Q: The target is a four helix bundle protein from Chitinophagaceae.

Target sequence: MESSLVHARMYIFGESKSFVVNCYRITKKLPADERFGLISQIRRAALSVHLNLAEGCARRSPKERARFFEISRSSLVEVDAALGIAEALEYITAAELEPLFRQRKNIFKSLSSLIRATTPTANPG

Starting binder: NEEIEEFIELVREIAPEMRELYEELKKEAAKDPENGELDEELLEEIKRRFKQFLRTAAKELAAAL

Predicted starting complex, target first:
Amino acid sequence: MESSLVHARMYIFGESKSFVVNCYRITKKLPADERFGLISQIRRAALSVHLNLAEGCARRSPKERARFFEISRSSLVEVDAALGIAEALEYITAAELEPLFRQRKNIFKSLSSLIRATTPTANPG
Amino acid sequence: NEEIEEFIELVREIAPEMRELYEELKKEAAKDPENGELDEELLEEIKRRFKQFLRTAAKELAAAL
Repeated sequence: MESSLVHARMYIFGESKSFVVNCYRITKKLPADERFGLISQIRRAALSVHLNLAEGCARRSPKERARFFEISRSSLVEVDAALGIAEALEYITAAELEPLFRQRKNIFKSLSSLIRATTPTANPG
Repeated sequence: NEEIEEFIELVREIAPEMRELYEELKKEAAKDPENGELDEELLEEIKRRFKQFLRTAAKELAAAL
């Protein structure tokens, strides 16, 4: 059987790519006034999730891998917050956001597991 | 060793995913010119980060050999 970490990394990659595309599509619902506000913030943070995940995978040092994976996870939190503001401003509805928040939750959980697996015995103090 | 082979395989799997993201967002940008300036920045960012990914992977492989 292939390593569960290999499967987890490929799953997260596919999901993060899909997540970026979905964030791009949903932000088309926001008004043009938000082009350099919420639209930009959401799209850049979503892209950061995927790109930092890729950067981490290109590193062989466990410490460097974890650093990039943590940046990816932090970017996911930023997307969540910005989408929440868009909902509060009534640009998008909770129903429209539900699939994306579910996807975000799954990616966050997978990233957290990946980070733990990357530094399981080093126990940074 | 097997760690190096696994690394090469992972890079081979990731590179197409990053290219697919670029192409997907390029298609989405073509459908919505209203945000064209922002989308051009994002596409350029993906291209820059893809080149960086390849450079980093090559450097890591060279250091391991």

A: Every structure and effect here is a model's prediction, unconfirmed by experiment.

Q: What do the binder changes Glu13Ala and Arg49Pro do in the first round?

A: Their predicted effect is strongly negative. Ala13 still rests on the target's Met10, and Pro49 keeps target Leu51 but loses a hydrogen bond to target Asn52. Proline lacks a backbone NH, so it may disrupt the binder's second helix. The starting design remains the current lead.

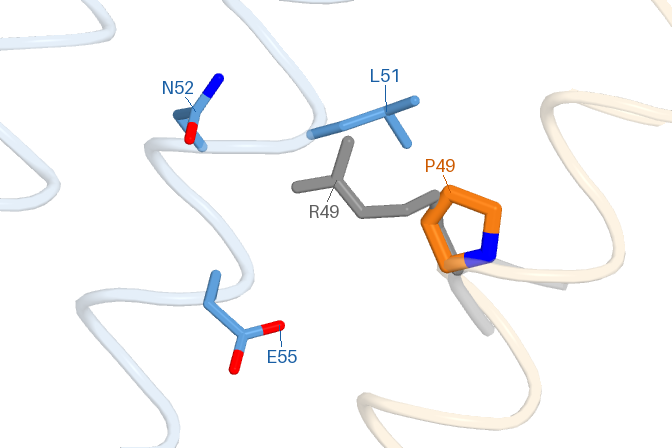
Arg49Pro, with the old side chain gray, the new one orange, and target Leu51, Asn52 and Glu55 blue. Only one of the repeated predictions is pictured each time, with dashes for its possible hydrogen bonds; only those that persist from model to model count as bonds in the text.

Q: What about Leu21Phe, Glu34Asp, Leu42Val and Glu45Asp?

A: That set scores far below the current lead. Phe21 adds contacts with target Val21 and Leu47. But where Leu42 lies against target Arg43, Arg44 and Leu47, the shorter valine only grazes the last, a possible cost.

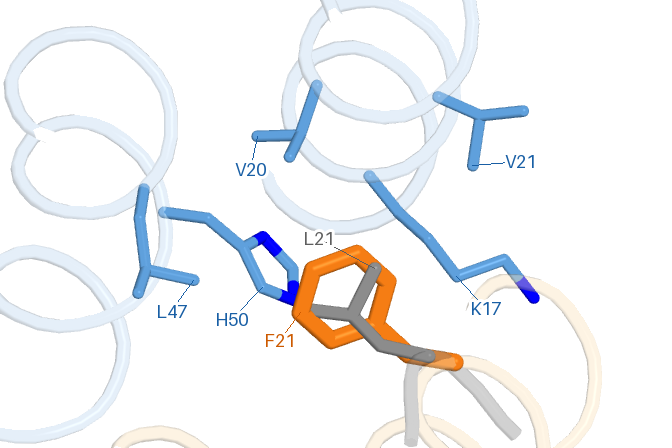
Leu21Phe among target Lys17, Val20, Val21, Leu47 and His50.

Q: And Leu10Lys, Asn35Gln, Asp39His and Ala64Thr?

A: They are predicted to diminish binding sharply. Leu10 nestles against target Arg9 and Cys57, whereas lysine brings a positive charge near target Arg9 and Arg65, suggesting repulsion. His39 keeps a hydrogen bond to target Tyr24 but loses the salt bridge to target Arg43.

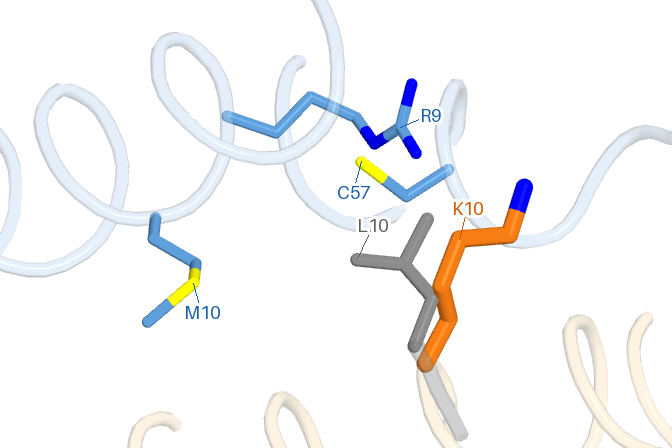
Leu10Lys beside target Arg9, Met10 and Cys57.

Q: How do Glu6Met, Glu20Gln, Glu24Phe and Asp39Trp fare?

A: This variant is much less likely to bind, by the model. The replaced acids form salt bridges with target Arg9, Lys17, Arg25 and Arg43, respectively. Their neutral successors still touch the target, but shedding so much negative charge at once probably suits this basic surface poorly.

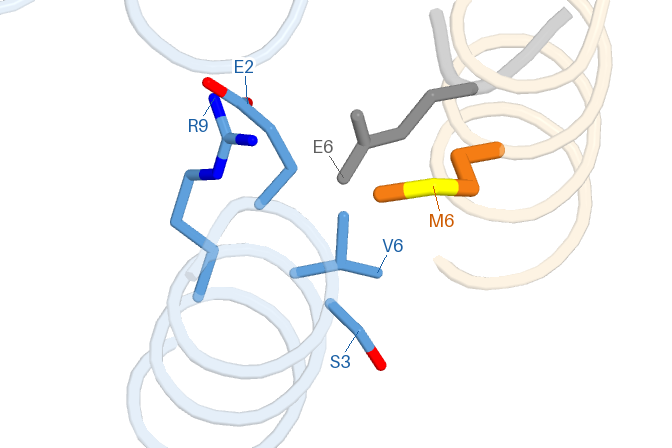
Glu6Met near target Ser3, Val6 and Arg9.

Q: What happens with Ile4Met and Arg49Met?

A: The pair scores below the current lead. Binder position 4 has no stable contact either way. Met49 stays on target Leu51 without arginine's hydrogen bond to target Asn52, though that need not be the cause.

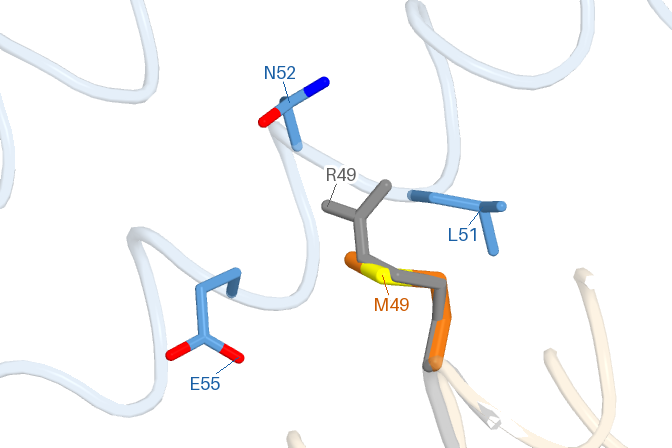
Arg49Met with target Leu51, Asn52 and Glu55.

Q: And Phe7Met, Leu21Glu, Glu41Ile and Gln52Asn?

A: The predicted effect is heavily negative. The binder cannot be placed reliably, so its new contacts are unknown. In the current lead, Phe7 covers target Ala58 and Arg60, Leu21 sits among target Lys17, Val20 and His50, and Glu41 pairs with target Arg44. Burying a charge at binder position 21 could be costly.

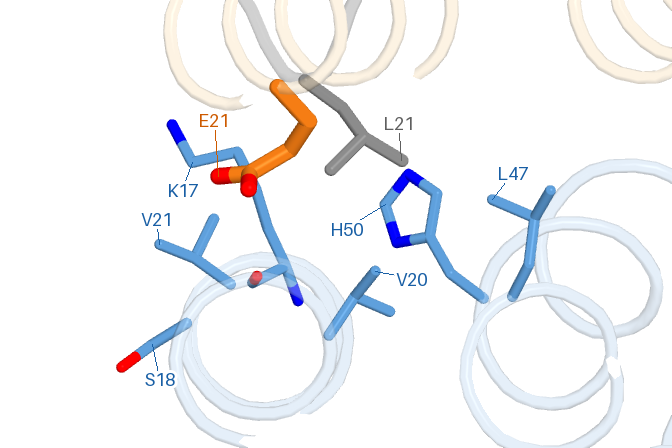
Leu21Glu, laid onto the earlier design's pose, near target Lys17, Val20 and His50.

Q: What comes of Met18Tyr with Glu34Asp?

A: They are predicted to diminish binding. Tyr18 keeps methionine's contact with target Ala54 and adds target Leu51, while Asp34 preserves a backbone hydrogen bond with target Arg35. These contacts don't explain the decline.

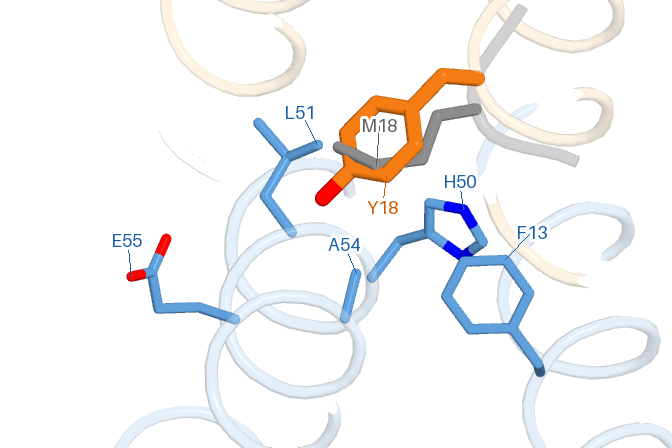
Met18Tyr near target Phe13, Leu51 and Ala54.

Q: How about Glu28Tyr, Lys31Gln, Glu41Pro and Leu42Phe?

A: This round scores far below the current lead. Phe42 additionally reaches target Ser40, but Tyr28 gives up salt bridges to target Arg25 and Lys28. Pro41 loses the bridge to target Arg44 and may also distort the binder's second helix.

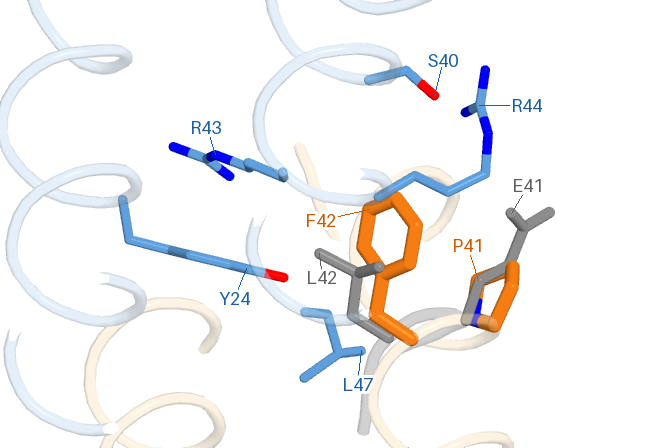
Leu42Phe and Glu41Pro facing target Ser40, Arg43, Arg44 and Leu47.

Q: What do Asp39Glu, Glu45Leu, Arg49Glu and Glu60Arg do?

A: By the model, they make the design far less likely to bind. Glu39 loses aspartate's hold on target Tyr24 and Arg43 despite having the same charge, so length may matter. The binder's new Arg60 still meets the target's Arg59 and Arg60, but may be repelled by target Arg65.

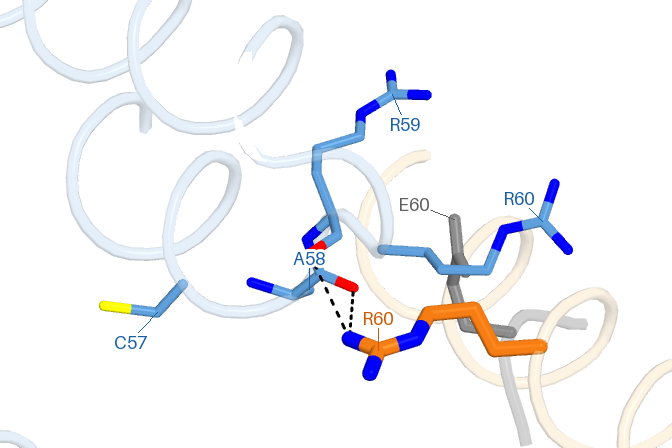
Glu60Arg beside target Ala58, Arg59 and Arg60.

Q: And Glu3Arg, Glu17Asp, Glu28Leu and Asp39Phe?

A: A large negative effect is predicted. Asp17 keeps the salt bridge to target Lys17 and adds contacts with target Phe13 and His50. However, Leu28 and Phe39 cannot pair with target Arg25, Lys28 and Arg43 as the acids do, and Arg3 finds no partner. The combined shift toward positive charge may be the trouble.

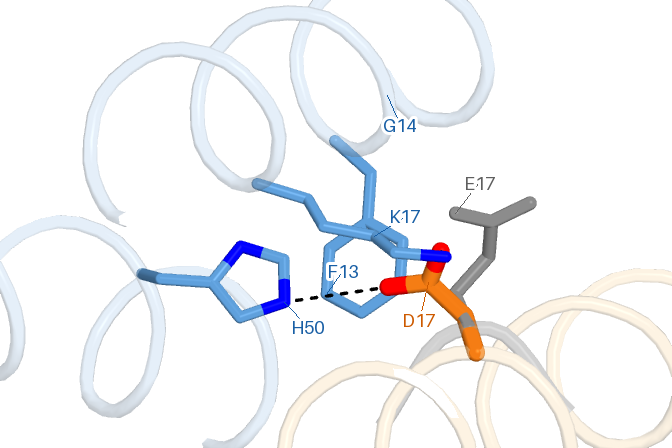
Glu17Asp among target Phe13, Gly14, Lys17 and His50.

Q: What about Lys31Gln with Asp39Asn?

A: The pair is predicted to boost binding, and this design becomes the current lead. Binder position 31 only brushes target Lys28 either way. Asn39 replaces the salt bridge to target Arg43 with a hydrogen bond and, in this structure, leaves target Tyr24. A short, neutral polar group seems sufficient, though the contacts don't explain the gain.

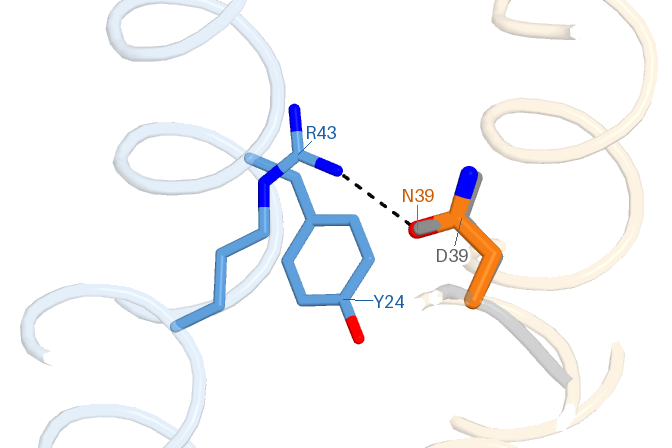
Asp39Asn with target Tyr24 and Arg43.

Q: How do Leu10Glu, Glu13Asn, Glu28Ala and Arg49Gly fare on that background?

A: They score above the current lead, and all are carried forward. Glu10 trades leucine's packing on target Arg9 and Cys57 for a salt bridge to that arginine and contact with target Val6. Given the earlier lysine result, charge matching is a plausible reason, though it isn't isolated. Asn13 stays on target Met10. Ala28 loses the bridges to target Arg25 and Lys28, and Gly49 the bond to target Asn52, so those links appear dispensable.

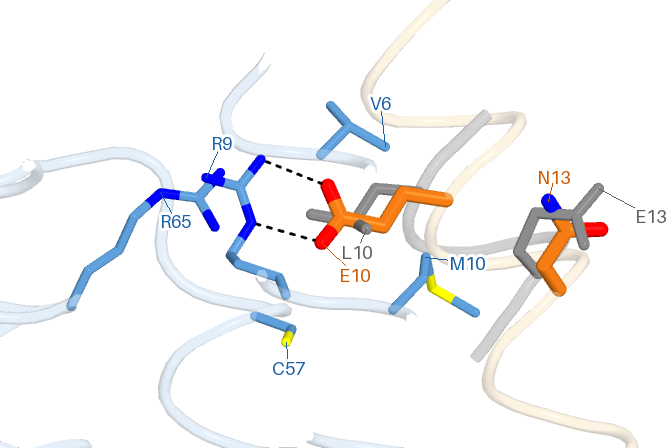
Leu10Glu and Glu13Asn near target Val6, Arg9, Met10 and Arg65.

Q: What happens with Phe7Tyr, Glu20Gly, Leu21Phe and Glu24Tyr?

A: The model finds this variant much less likely to bind. No trustworthy placement emerges. Glycine removes the acid that pairs with target Lys17 and may loosen the binder's first helix, while the larger rings may crowd the interface.

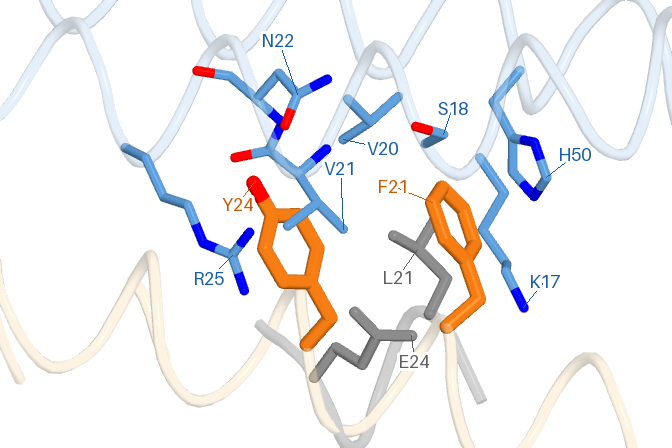
Leu21Phe and Glu24Tyr, laid onto the earlier design's pose, near target Lys17, Val21, Arg25 and His50.

Q: And Leu21Phe with Asp32Pro, Asn39Ser and Ile46Val?

A: Together they score far below the current lead. Pro32 loses the salt bridge that Asp32 now makes to target Arg43, and Ser39 bonds to target Tyr24 instead of that arginine. The binder's Glu34 also lets go of target Arg35, suggesting a disturbed loop. Phe21 keeps leucine's partners and joins Val46 on target Leu47.

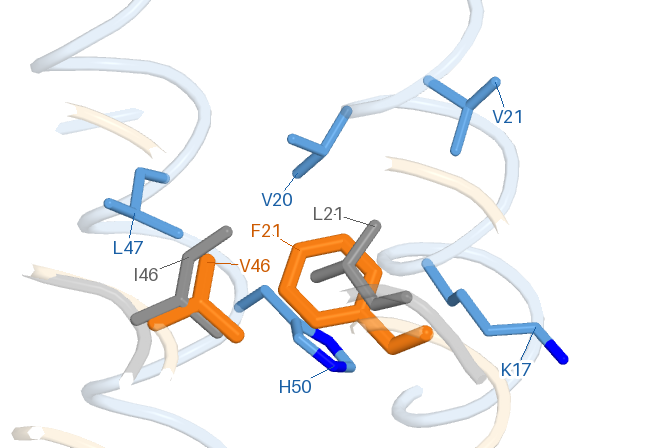
Leu21Phe and Ile46Val around target Lys17, Val20, Leu47 and His50.

Q: What do Asn1Ser, Pro16Ala, Glu17Met and Gln31Lys do?

A: Their predicted effect is positive, giving a new current lead. Met17 stays against target Phe13 without glutamate's bridge to target Lys17, and a nonpolar chain may suit that ring. Ser1 and Ala16 have no lasting target contact, though replacing proline could steady the first helix. The restored Lys31 just skims target Lys28.

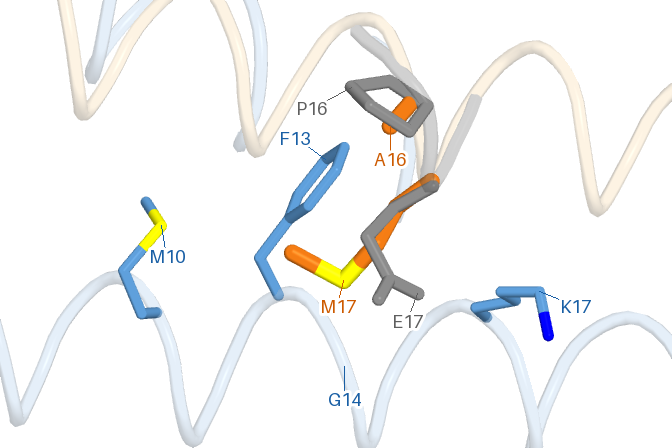
Glu17Met and Pro16Ala with target Met10, Phe13, Gly14 and Lys17.

Q: How about Glu2Lys, Asn13Glu, Lys27Glu and Phe50Tyr?

A: They score about level with the current lead and are not kept. Binder position 13 only grazes target Met10 before and after, and the others have no consistent partner.

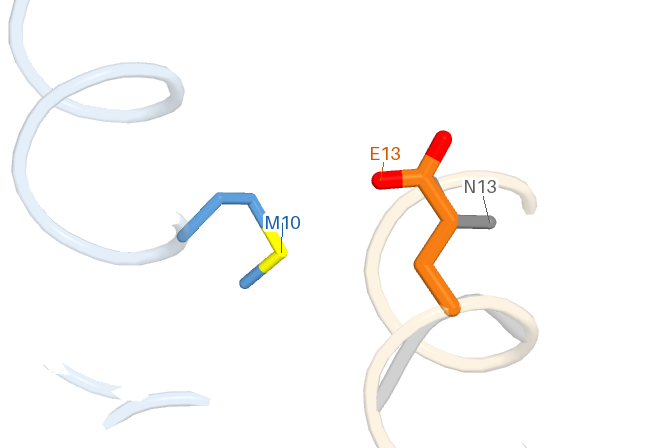
Asn13Glu beside target Met10.

Q: Which design is best overall?

A: The one carrying Asn1Ser, Leu10Glu, Glu13Asn, Pro16Ala, Glu17Met, Glu28Ala, Asp39Asn and Arg49Gly. It scores far above the start, with a confidently predicted interface.

Final binder: SEEIEEFIEEVRNIAAMMRELYEELKKAAAKDPENGELNEELLEEIKRGFKQFLRTAAKELAAAL

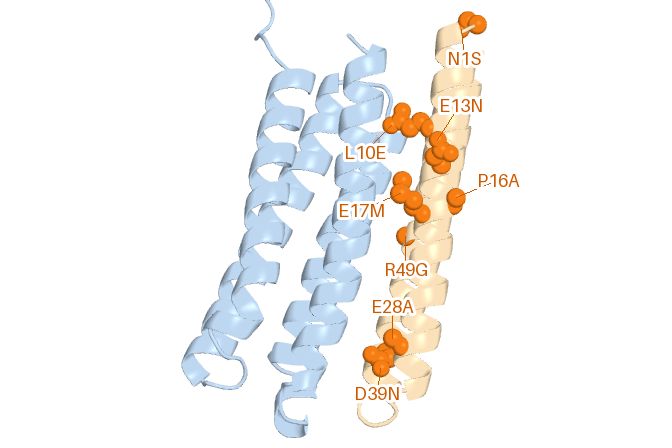
The final complex, with the target pale blue, the binder pale orange, and side chains that differ from the start as orange spheres.

Q: What does this target want from a binder?

A: The predictions favor a nonpolar face edged with acids. The binder's Ile14, Met17 and Met18 gather on target Phe13, while its Phe7 and Phe53 cover target Ala58. Binder Leu21 fits against target Val20 and His50, Leu42 against target Arg43 and Arg44, and Ile46 against target Leu47.

Around them, the binder's Glu10 pairs with target Arg9, Glu20 and Glu24 with target Lys17, Asp32 with target Arg43, and Glu41 and Glu45 with target Arg44. At binder position 39 the predictions favor asparagine, which in the final complex hydrogen-bonds to target Tyr24 and Arg43.

They disfavor positive charge at binder positions 10 and 60, proline within helices, bulky residues at 39, and phenylalanine or glutamate at 21. Since every round combines changes, each of these preferences is an inference.